The binder covers a patch of the ribosomal silencing factor RsfS from Deferribacterales that spans strands, a neighbouring loop and helices bearing aromatic side chains. It is a nanobody, numbered sequentially along its chain rather than by an antibody scheme.

Target: MAEDTLLKDIVQFLDDKKAEHIEIYKIAEKSSLADYLVIATANSNTHANSLADFILHELKGKKIEPQGLDGYRVSKWICIDFGYILLNIMCEDERNYYNLESIWGGCTKIDASQFIEAPQKQN

Starting nanobody: QVQLVESGGGLVQAGGSLRLSCAASGSISNFLRMGWYRQAPGKQRELVAAILKYGILDYADSVKGRFTISRDNAKNTVYLQMNSLKPGDTAVYYCNLDEEEGDELGSYWGQGTQVTVSS

The predicted pose of the binder on its target:
């Protein structure tokens, strides 16, 4: 699957389910963890798990399985490894406390809005 | 409960190296972050290096390229390799572990180990 398609799907799914403050960093030049790191805010533990559930379910229907999963159903910080994309779903307090943005702030930031289609969001 | 035991501190000449280790005992529920902070006299405690969940690394700018943090396969012990030490690295180094126990943050600290870098 092409990079743009999976990244677009993840960002669109996050937006469809009302994740907030979606940020995307190109981290390949500074880390071997992934090519892209995606961070999104959930408003509660229940919301974070619902986001993860939805994304995992939709991508499984496209025959895409995560290579790793940490914190699912047990943490306010969920990591989902899709190979070249590392998705981080965090409750707001945890996102602020661990401040991943400062770790990756020197990397190129991709505008998440370019992946969000207005007709799908407005349905 | 989790207890942290640091080792490896000491006196070293500028330009030298030290390796700190921190072993966590007890059960860790959901690992969040483990690493090292330091505090020099009259200064606030500052982050040195940490390993966050899923292997995300965080280094203070002042130590990038000189210090390397690593975690063993058991994920209960972290090491800080400190190379090219400077007198400004002199501090008490504290191991820290953050985990989740249910809905609560568990944050644990070691007693500290002195690192002294002489010119």
């Amino acid at each position: 699957m092409a990079e743009d398609t999976l990244l677009k799907d993840i960002v669109q799914f996050l937006d469809d389910k009302k994740a907030e403050h979606i940020e995307i960093y190109k981290i390949a030049e500074k880390s071997s963890l992934a090519d892209y790191l995606v961070i999104a805010t959930a408003n509660s533990n229940t919301h974070a798990n619902s986001l993860a559930d939805f994304i995992l379910h939709e991508l499984k229907g496209k025959k895409i399985e995560p290579q790793g999963l940490d914190g699912y159903r047990v943490s306010k910080w969920i990591c989902i490894d899709f190979g070249y994309i590392l998705l981080n779903i965090m409750c707001e307090d945890e996102r602020n406390y661990y401040n991943l943005e400062s770790i990756w702030g020197g990397c190129t930031k991709i505008d998440a809005s370019q992946f969000i289609e207005a007709p799908q969001k407005q349905n | 409960q989790v207890q942290l035991v640091e080792s490896g501190g000491g006196l070293v000449q500028a330009g030298g190296s030290l390796r700190l280790s921190c072993a966590a005992s007890g059960s860790i529920s959901n690992f969040l972050r483990m690493g090292w902070y330091r505090q020099a006299p009259g200064k606030q405690r500052e982050l040195v290096a940490a390993i966050l969940k899923y292997g995300i690394l965080d280094y203070a700018d002042s130590v990038k390229g000189r210090f390397t943090i690593s975690r063993d396969n058991a994920k209960n012990t972290v090491y800080l390799q400190m190379n090219s030490l400077k007198p400004g690295d002199t501090a008490v180094y504290y191991c820290n572990l953050d985990e989740e126990e249910g809905d609560e943050l568990g944050s644990y600290w070691g007693q500290g180990t002195q690192v002294t870098v002489s010119s």

All structures and binding effects here are computed predictions, not measurements. Mutations are always in the binder, and each mutant is compared with the parent sequence, meaning the best design so far.

## Mutant 1: D58→L

If D58→L is made, binding is likely to be far poorer. In CDR2, D58 rests against target I103. Leucine might seem a natural partner for isoleucine, yet the mutant has no reliable placement on the target, so contacts cannot explain the loss.

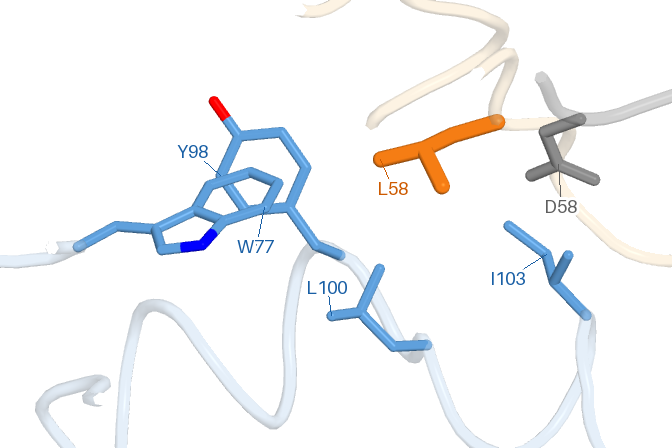
D58→L near target W77, Y98, L100 and I103, with the old side chain gray, the new one orange and target residues blue. Throughout, dashed lines are the polar contacts of just the one model drawn; the description keeps to bonds found in a majority of the models.

## Mutant 2: L105→R

Predicted binding rises with L105→R. The CDR3 leucine only grazes target Y98, whereas arginine lies against target Y97 and Y98 and forms a salt bridge with target E94. Its long stem and positive tip probably suit this mix of rings and acid. R105 joins the parent sequence.

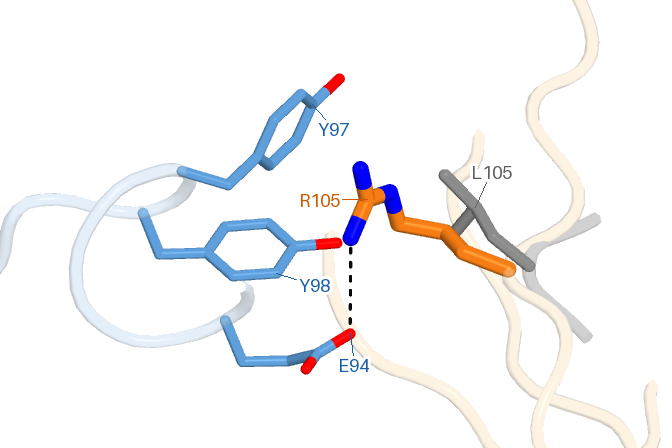
L105→R with target E94, Y97 and Y98.

## Mutant 3: L32→N

When L32→N is introduced, the modelled complex is much weaker. L32 in CDR1 packs against target Y98, and the mutant cannot be positioned with confidence. Losing that greasy contact may be costly in these surroundings. The parent keeps leucine.

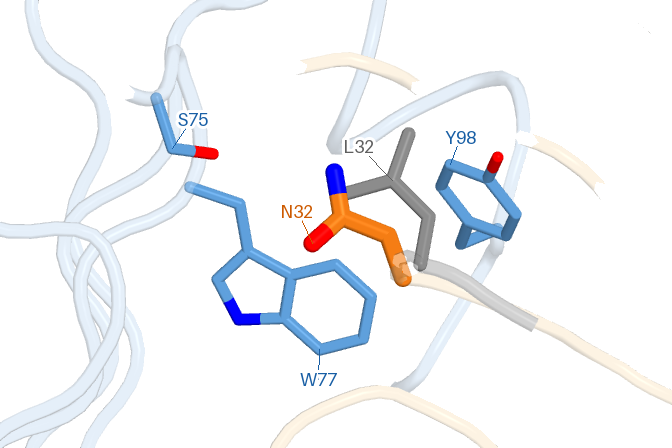
L32→N overlaid on the parent's pose, near target S75, W77 and Y98.

## Mutant 4: F31→I, D103→Y

Next to the parent sequence, the F31→I, D103→Y mutant is predicted to bind far better. Position 31 in CDR1 makes no lasting contact either way. In CDR3, D103 hydrogen-bonds to target N45 and, through its backbone, K76. Tyrosine instead spreads over target N45, V74, S75 and K76 and hydrogen-bonds to the R73 backbone.

Binder K53 also gains a salt bridge with target D70, and binder D98 a hydrogen bond to target Y97. Broader loop coverage is a plausible cause, though neither mutation is tested alone. Both carry forward.

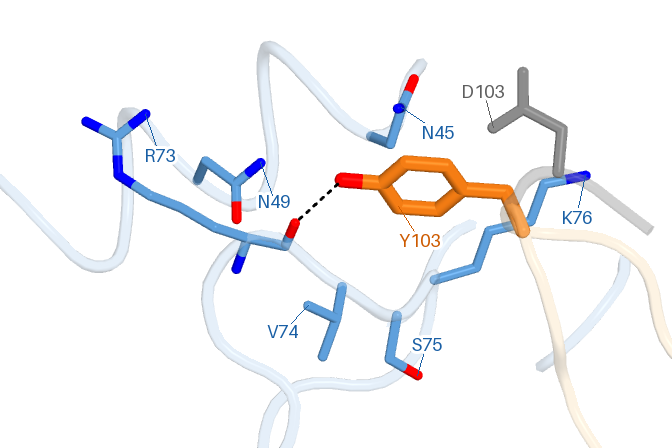
D103→Y with target N45, R73, V74, S75 and K76.

## Mutant 5: R33→N, Y54→I, D58→E

With R33→N, Y54→I and D58→E, expect much poorer binding. Positions 33 and 58 still touch target Y98 and I103, respectively. At 54 in CDR2, isoleucine keeps tyrosine's packing on target D70, C79 and L86 but loses the contact and hydrogen bond with D81. That may contribute, but the blame cannot be apportioned.

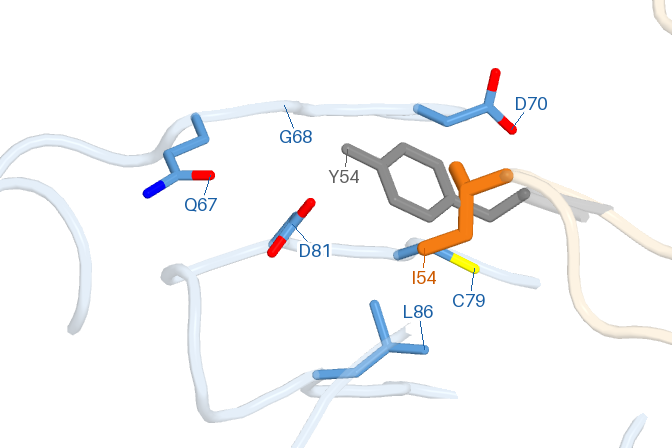
Y54→I with target D70, C79, D81 and L86.

## Mutant 6: D98→L

Given D98→L, computed binding drops sharply. This CDR3 aspartate hydrogen-bonds to target Y97 and Y98; leucine touches both but can bond to neither. Binder R33 and R105 also lose their hold on target Y98. These tyrosines appear to want a polar partner here.

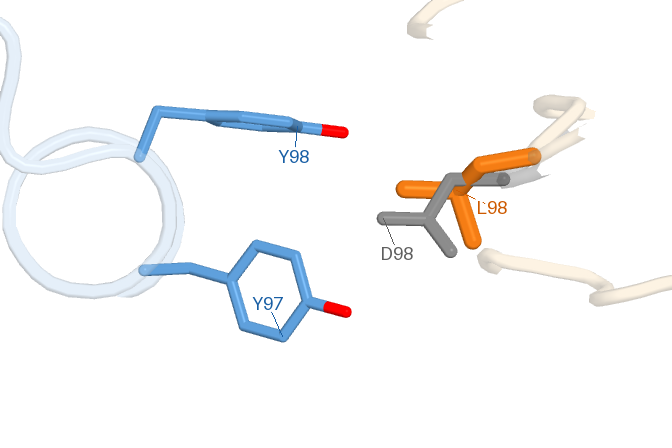
D98→L with target Y97 and Y98.

## Mutant 7: L32→N

When L32→N is introduced into the parent now carrying I31 and Y103, the predicted complex is again much weaker. Leucine's packing on target Y98 gives way to an uncertain binding mode, so those additions evidently do not make asparagine acceptable.

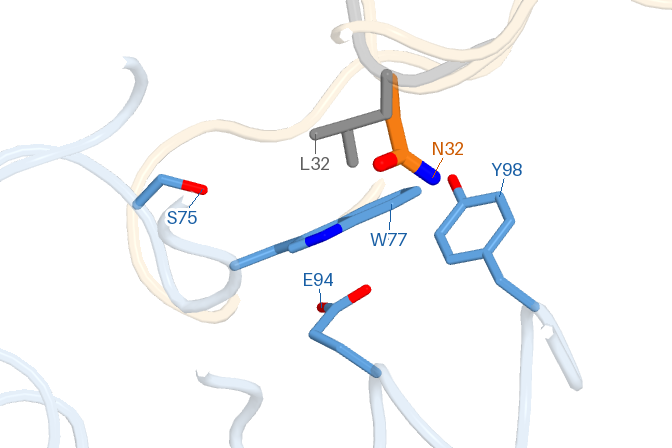
L32→N superimposed on the parent's pose, near target S75, W77, E94 and Y98.

## Mutant 8: Y54→T, I56→L, E100→Y

The mutant with Y54→T, I56→L and E100→Y is expected to bind far worse than its parent. There, Y54 covers the target's strands, I56 in CDR2 touches target L33, and E100 in CDR3 hydrogen-bonds to target S75 and the K76 backbone. Removing E100 would ease a possible repulsion with target E94, but no dependable pose emerges to show what happens.

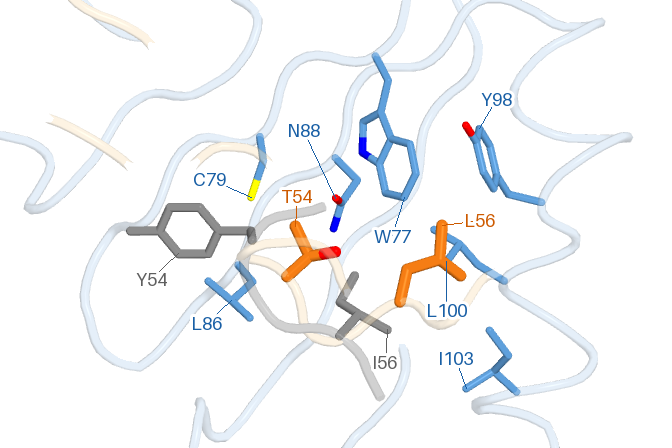
Y54→T and I56→L with target W77, C79, L86 and I103.

## Mutant 9: L52→Q, D98→E

If L52→Q and D98→E are made, binding is likely to be far poorer. L52 in CDR2 sits against target W77 and Y98, while D98 bonds to target Y97 and Y98. The mutant's placement is unresolved. A polar amide may fit badly among those rings, although the longer acid could also matter.

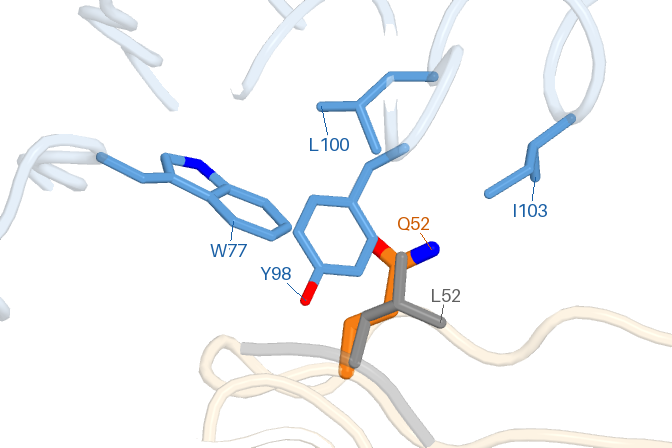
L52→Q laid onto the parent's pose, near target W77, Y98, L100 and I103.

## Mutant 10: L32→N, D58→N, D98→E

Predicted binding rises with L32→N, D58→N and D98→E together. N32 keeps leucine's contact with target Y98, adds a hydrogen bond to it and reaches target W77. N58 still meets target I103. E98 packs on target Y97 and Y98 but now bonds only to Y97. Binder N30 gains a hydrogen bond to target S75, while binder L52 leaves target Y98.

L32→N alone fares badly twice, so context matters. Perhaps N32 takes over the bond to target Y98 that the acid gives up. All three mutations enter the parent.

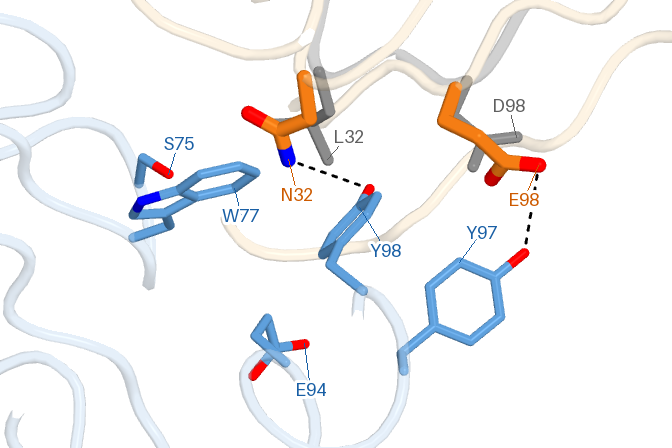
L32→N and D98→E with target W77, Y97 and Y98.

## Mutant 11: Y54→T

Introducing Y54→T makes the modelled complex much weaker. Tyrosine spans target G68, C79, D81 and L86 and hydrogen-bonds to D81. Threonine reaches only target W77 and C79, and binder K53 loses its contact with C79. A short, branched side chain seems a poor match for this stretch of strand.

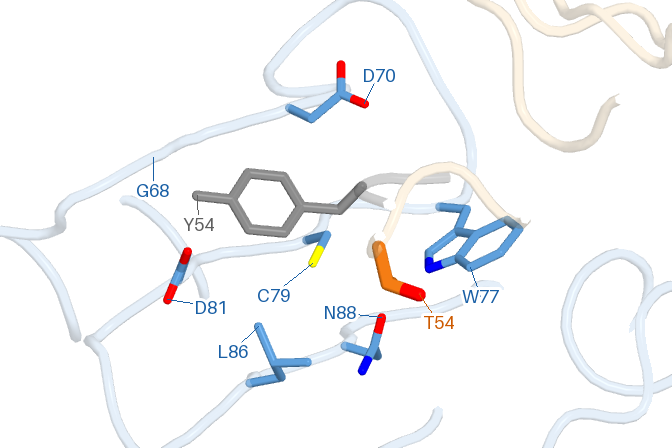
Y54→T with target G68, W77, C79, D81 and L86.

## Mutant 12: I56→T, S107→D

Against the parent, the I56→T, S107→D mutant is predicted to bind far worse. I56 nestles against target L33 and L86, whereas S107 in CDR3 just brushes target Y97. Making a hydrophobic contact more polar is one possible cause and the added charge another; without a trustworthy pose, the question stays open.

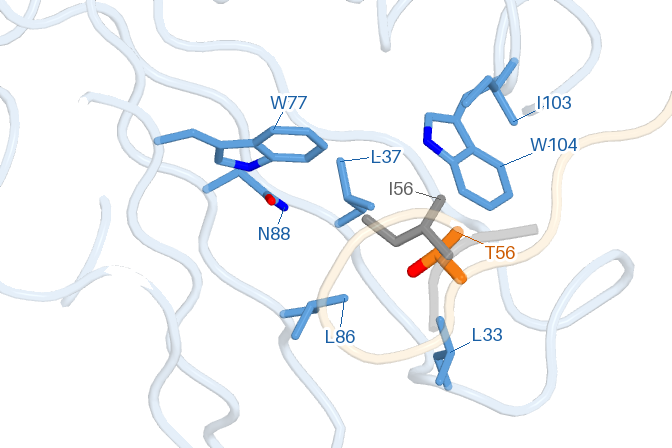
I56→T overlaid on the parent's pose, near target L33, L37, L86 and W104.

## Mutant 13: N30→Q, Y54→F

With N30→Q and Y54→F, binding is likely to be comparable. In CDR1, Q30 touches target S75 but moves its hydrogen bond from there to target D70. F54 loses the bond to target D81 while covering G68, L69, D70, C79 and L86. That bond therefore looks dispensable, at least in this pairing. The parent is unchanged.

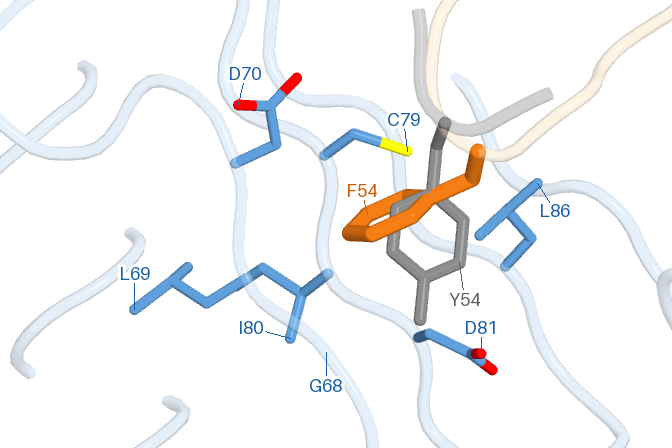
Y54→F with target G68, L69, D70, C79 and L86.

## Mutant 14: Y54→G, Y103→G

Computed binding stays about level given Y54→G and Y103→G. Both glycines merely skim the target where the rings packed broadly, and binder E98 loses its packing on target Y97 and Y98. However, binder I56 gains target L37 and W104, and binder G102 forms a backbone-to-backbone hydrogen bond with target V74. Flexible loops may compensate by settling differently, so neither ring is strictly required. The parent keeps both tyrosines.

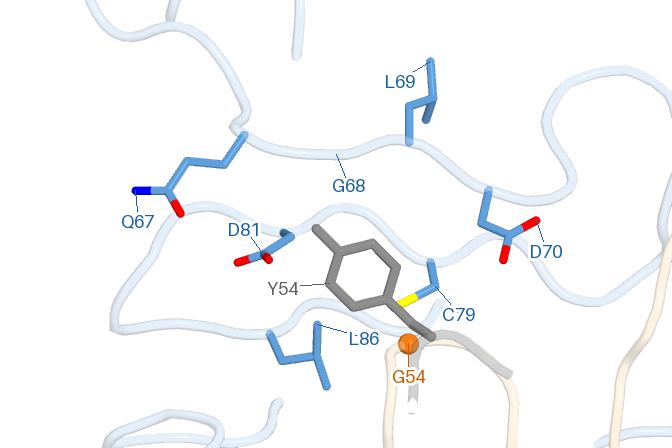
Y54→G with target G68, D70, C79, D81 and L86.

## Mutant 15: K53→N, Y103→F

When K53→N and Y103→F are introduced, the predicted complex is much weaker. K53 in CDR2 lies along target D70, W77 and C79 and hydrogen-bonds to S75 and the W77 backbone. Y103 bonds to the target R73 backbone. Asparagine lacks lysine's reach and charge, and phenylalanine lacks the hydroxyl, but the pose is too uncertain to separate their effects.

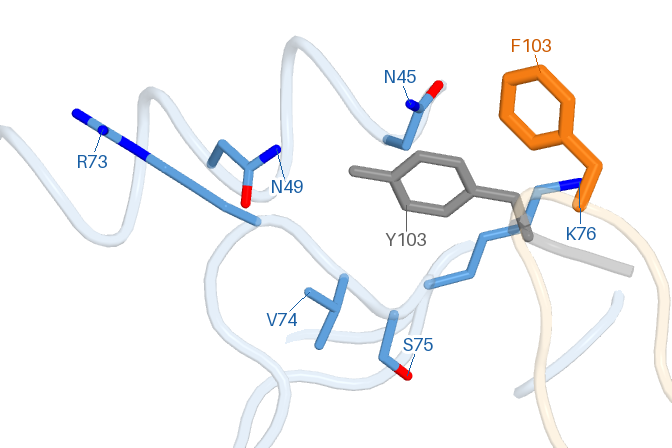
Y103→F superimposed on the parent's pose, near target N45, R73, V74, S75 and K76.

## Mutant 16: N30→T, Y54→L, I56→S

The N30→T, Y54→L, I56→S mutant is expected to bind far worse than the parent. T30 loses the bond to target S75. L54 still covers the strands, exchanging the hydrogen bond to target D81 for a backbone bond to D70. S56 leaves target L33 and L86 for W77. Lost hydrophobic packing may contribute, but no single mutation is isolated.

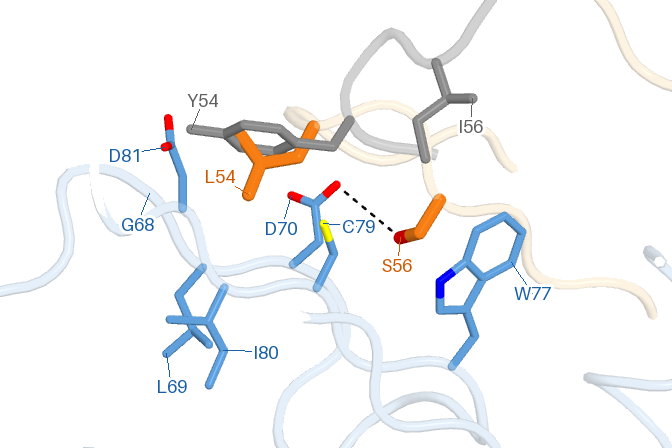
Y54→L and I56→S with target G68, D70, W77, C79 and D81.

## Mutant 17: E98→F

If E98→F is made, binding is likely to be far poorer. Phenylalanine packs on target Y97 and Y98 as glutamate does, but gives up the hydrogen bond to Y97. As with leucine here, packing apparently cannot replace the polar interaction.

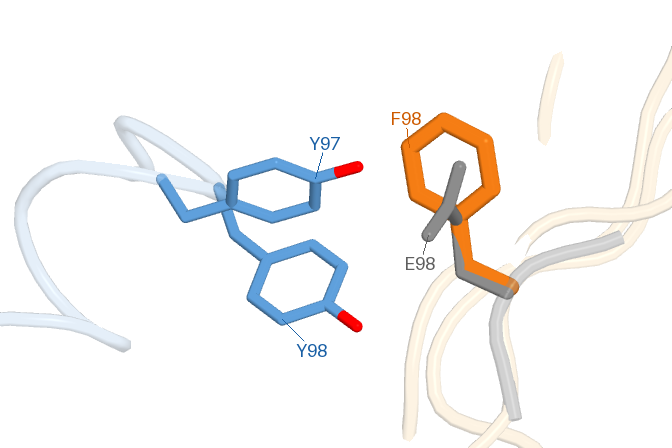
E98→F with target Y97 and Y98.

## What this target wants

The best design is mutant 10, predicted to bind far better than the start, with a confidently modelled interface. It carries F31→I, L32→N, D58→N, D98→E, D103→Y and L105→R.

Final sequence: QVQLVESGGGLVQAGGSLRLSCAASGSISNINRMGWYRQAPGKQRELVAAILKYGILNYADSVKGRFTISRDNAKNTVYLQMNSLKPGDTAVYYCNLEEEEGYERGSYWGQGTQVTVSS

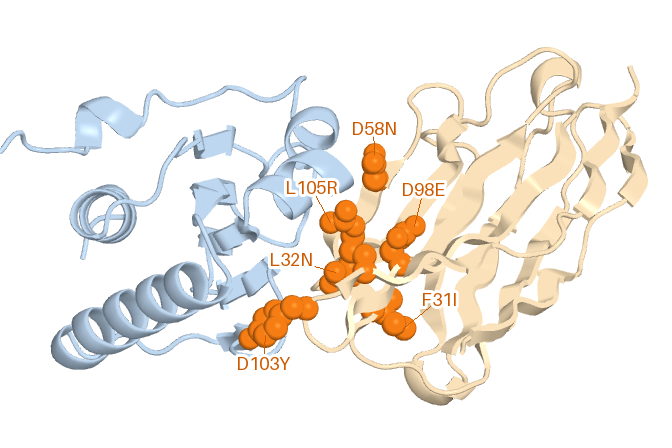
The final complex, with the target pale blue, the binder pale orange and side chains that differ from the start as orange spheres.

Around target E94, Y97 and Y98, the predictions favor arginine at binder position 105 and a hydrogen-bonding acid at 98. Asparagine at 32 is favored only in the company of N58 and E98. Along the target's R73–K76 loop, binder Y103 provides broad coverage, while N30, K53 and E100 supply hydrogen bonds.

On the strands, the models favor an aromatic at binder position 54, though glycine is tolerated alongside G103. Hydrophobic L52 and I56 and the long, positive K53 look worth keeping, with the caveat that each is changed only in combinations. The clearest things to avoid, as predicted from single mutations, are leucine or phenylalanine at 98, threonine at 54, leucine at 58, and L32→N on its own.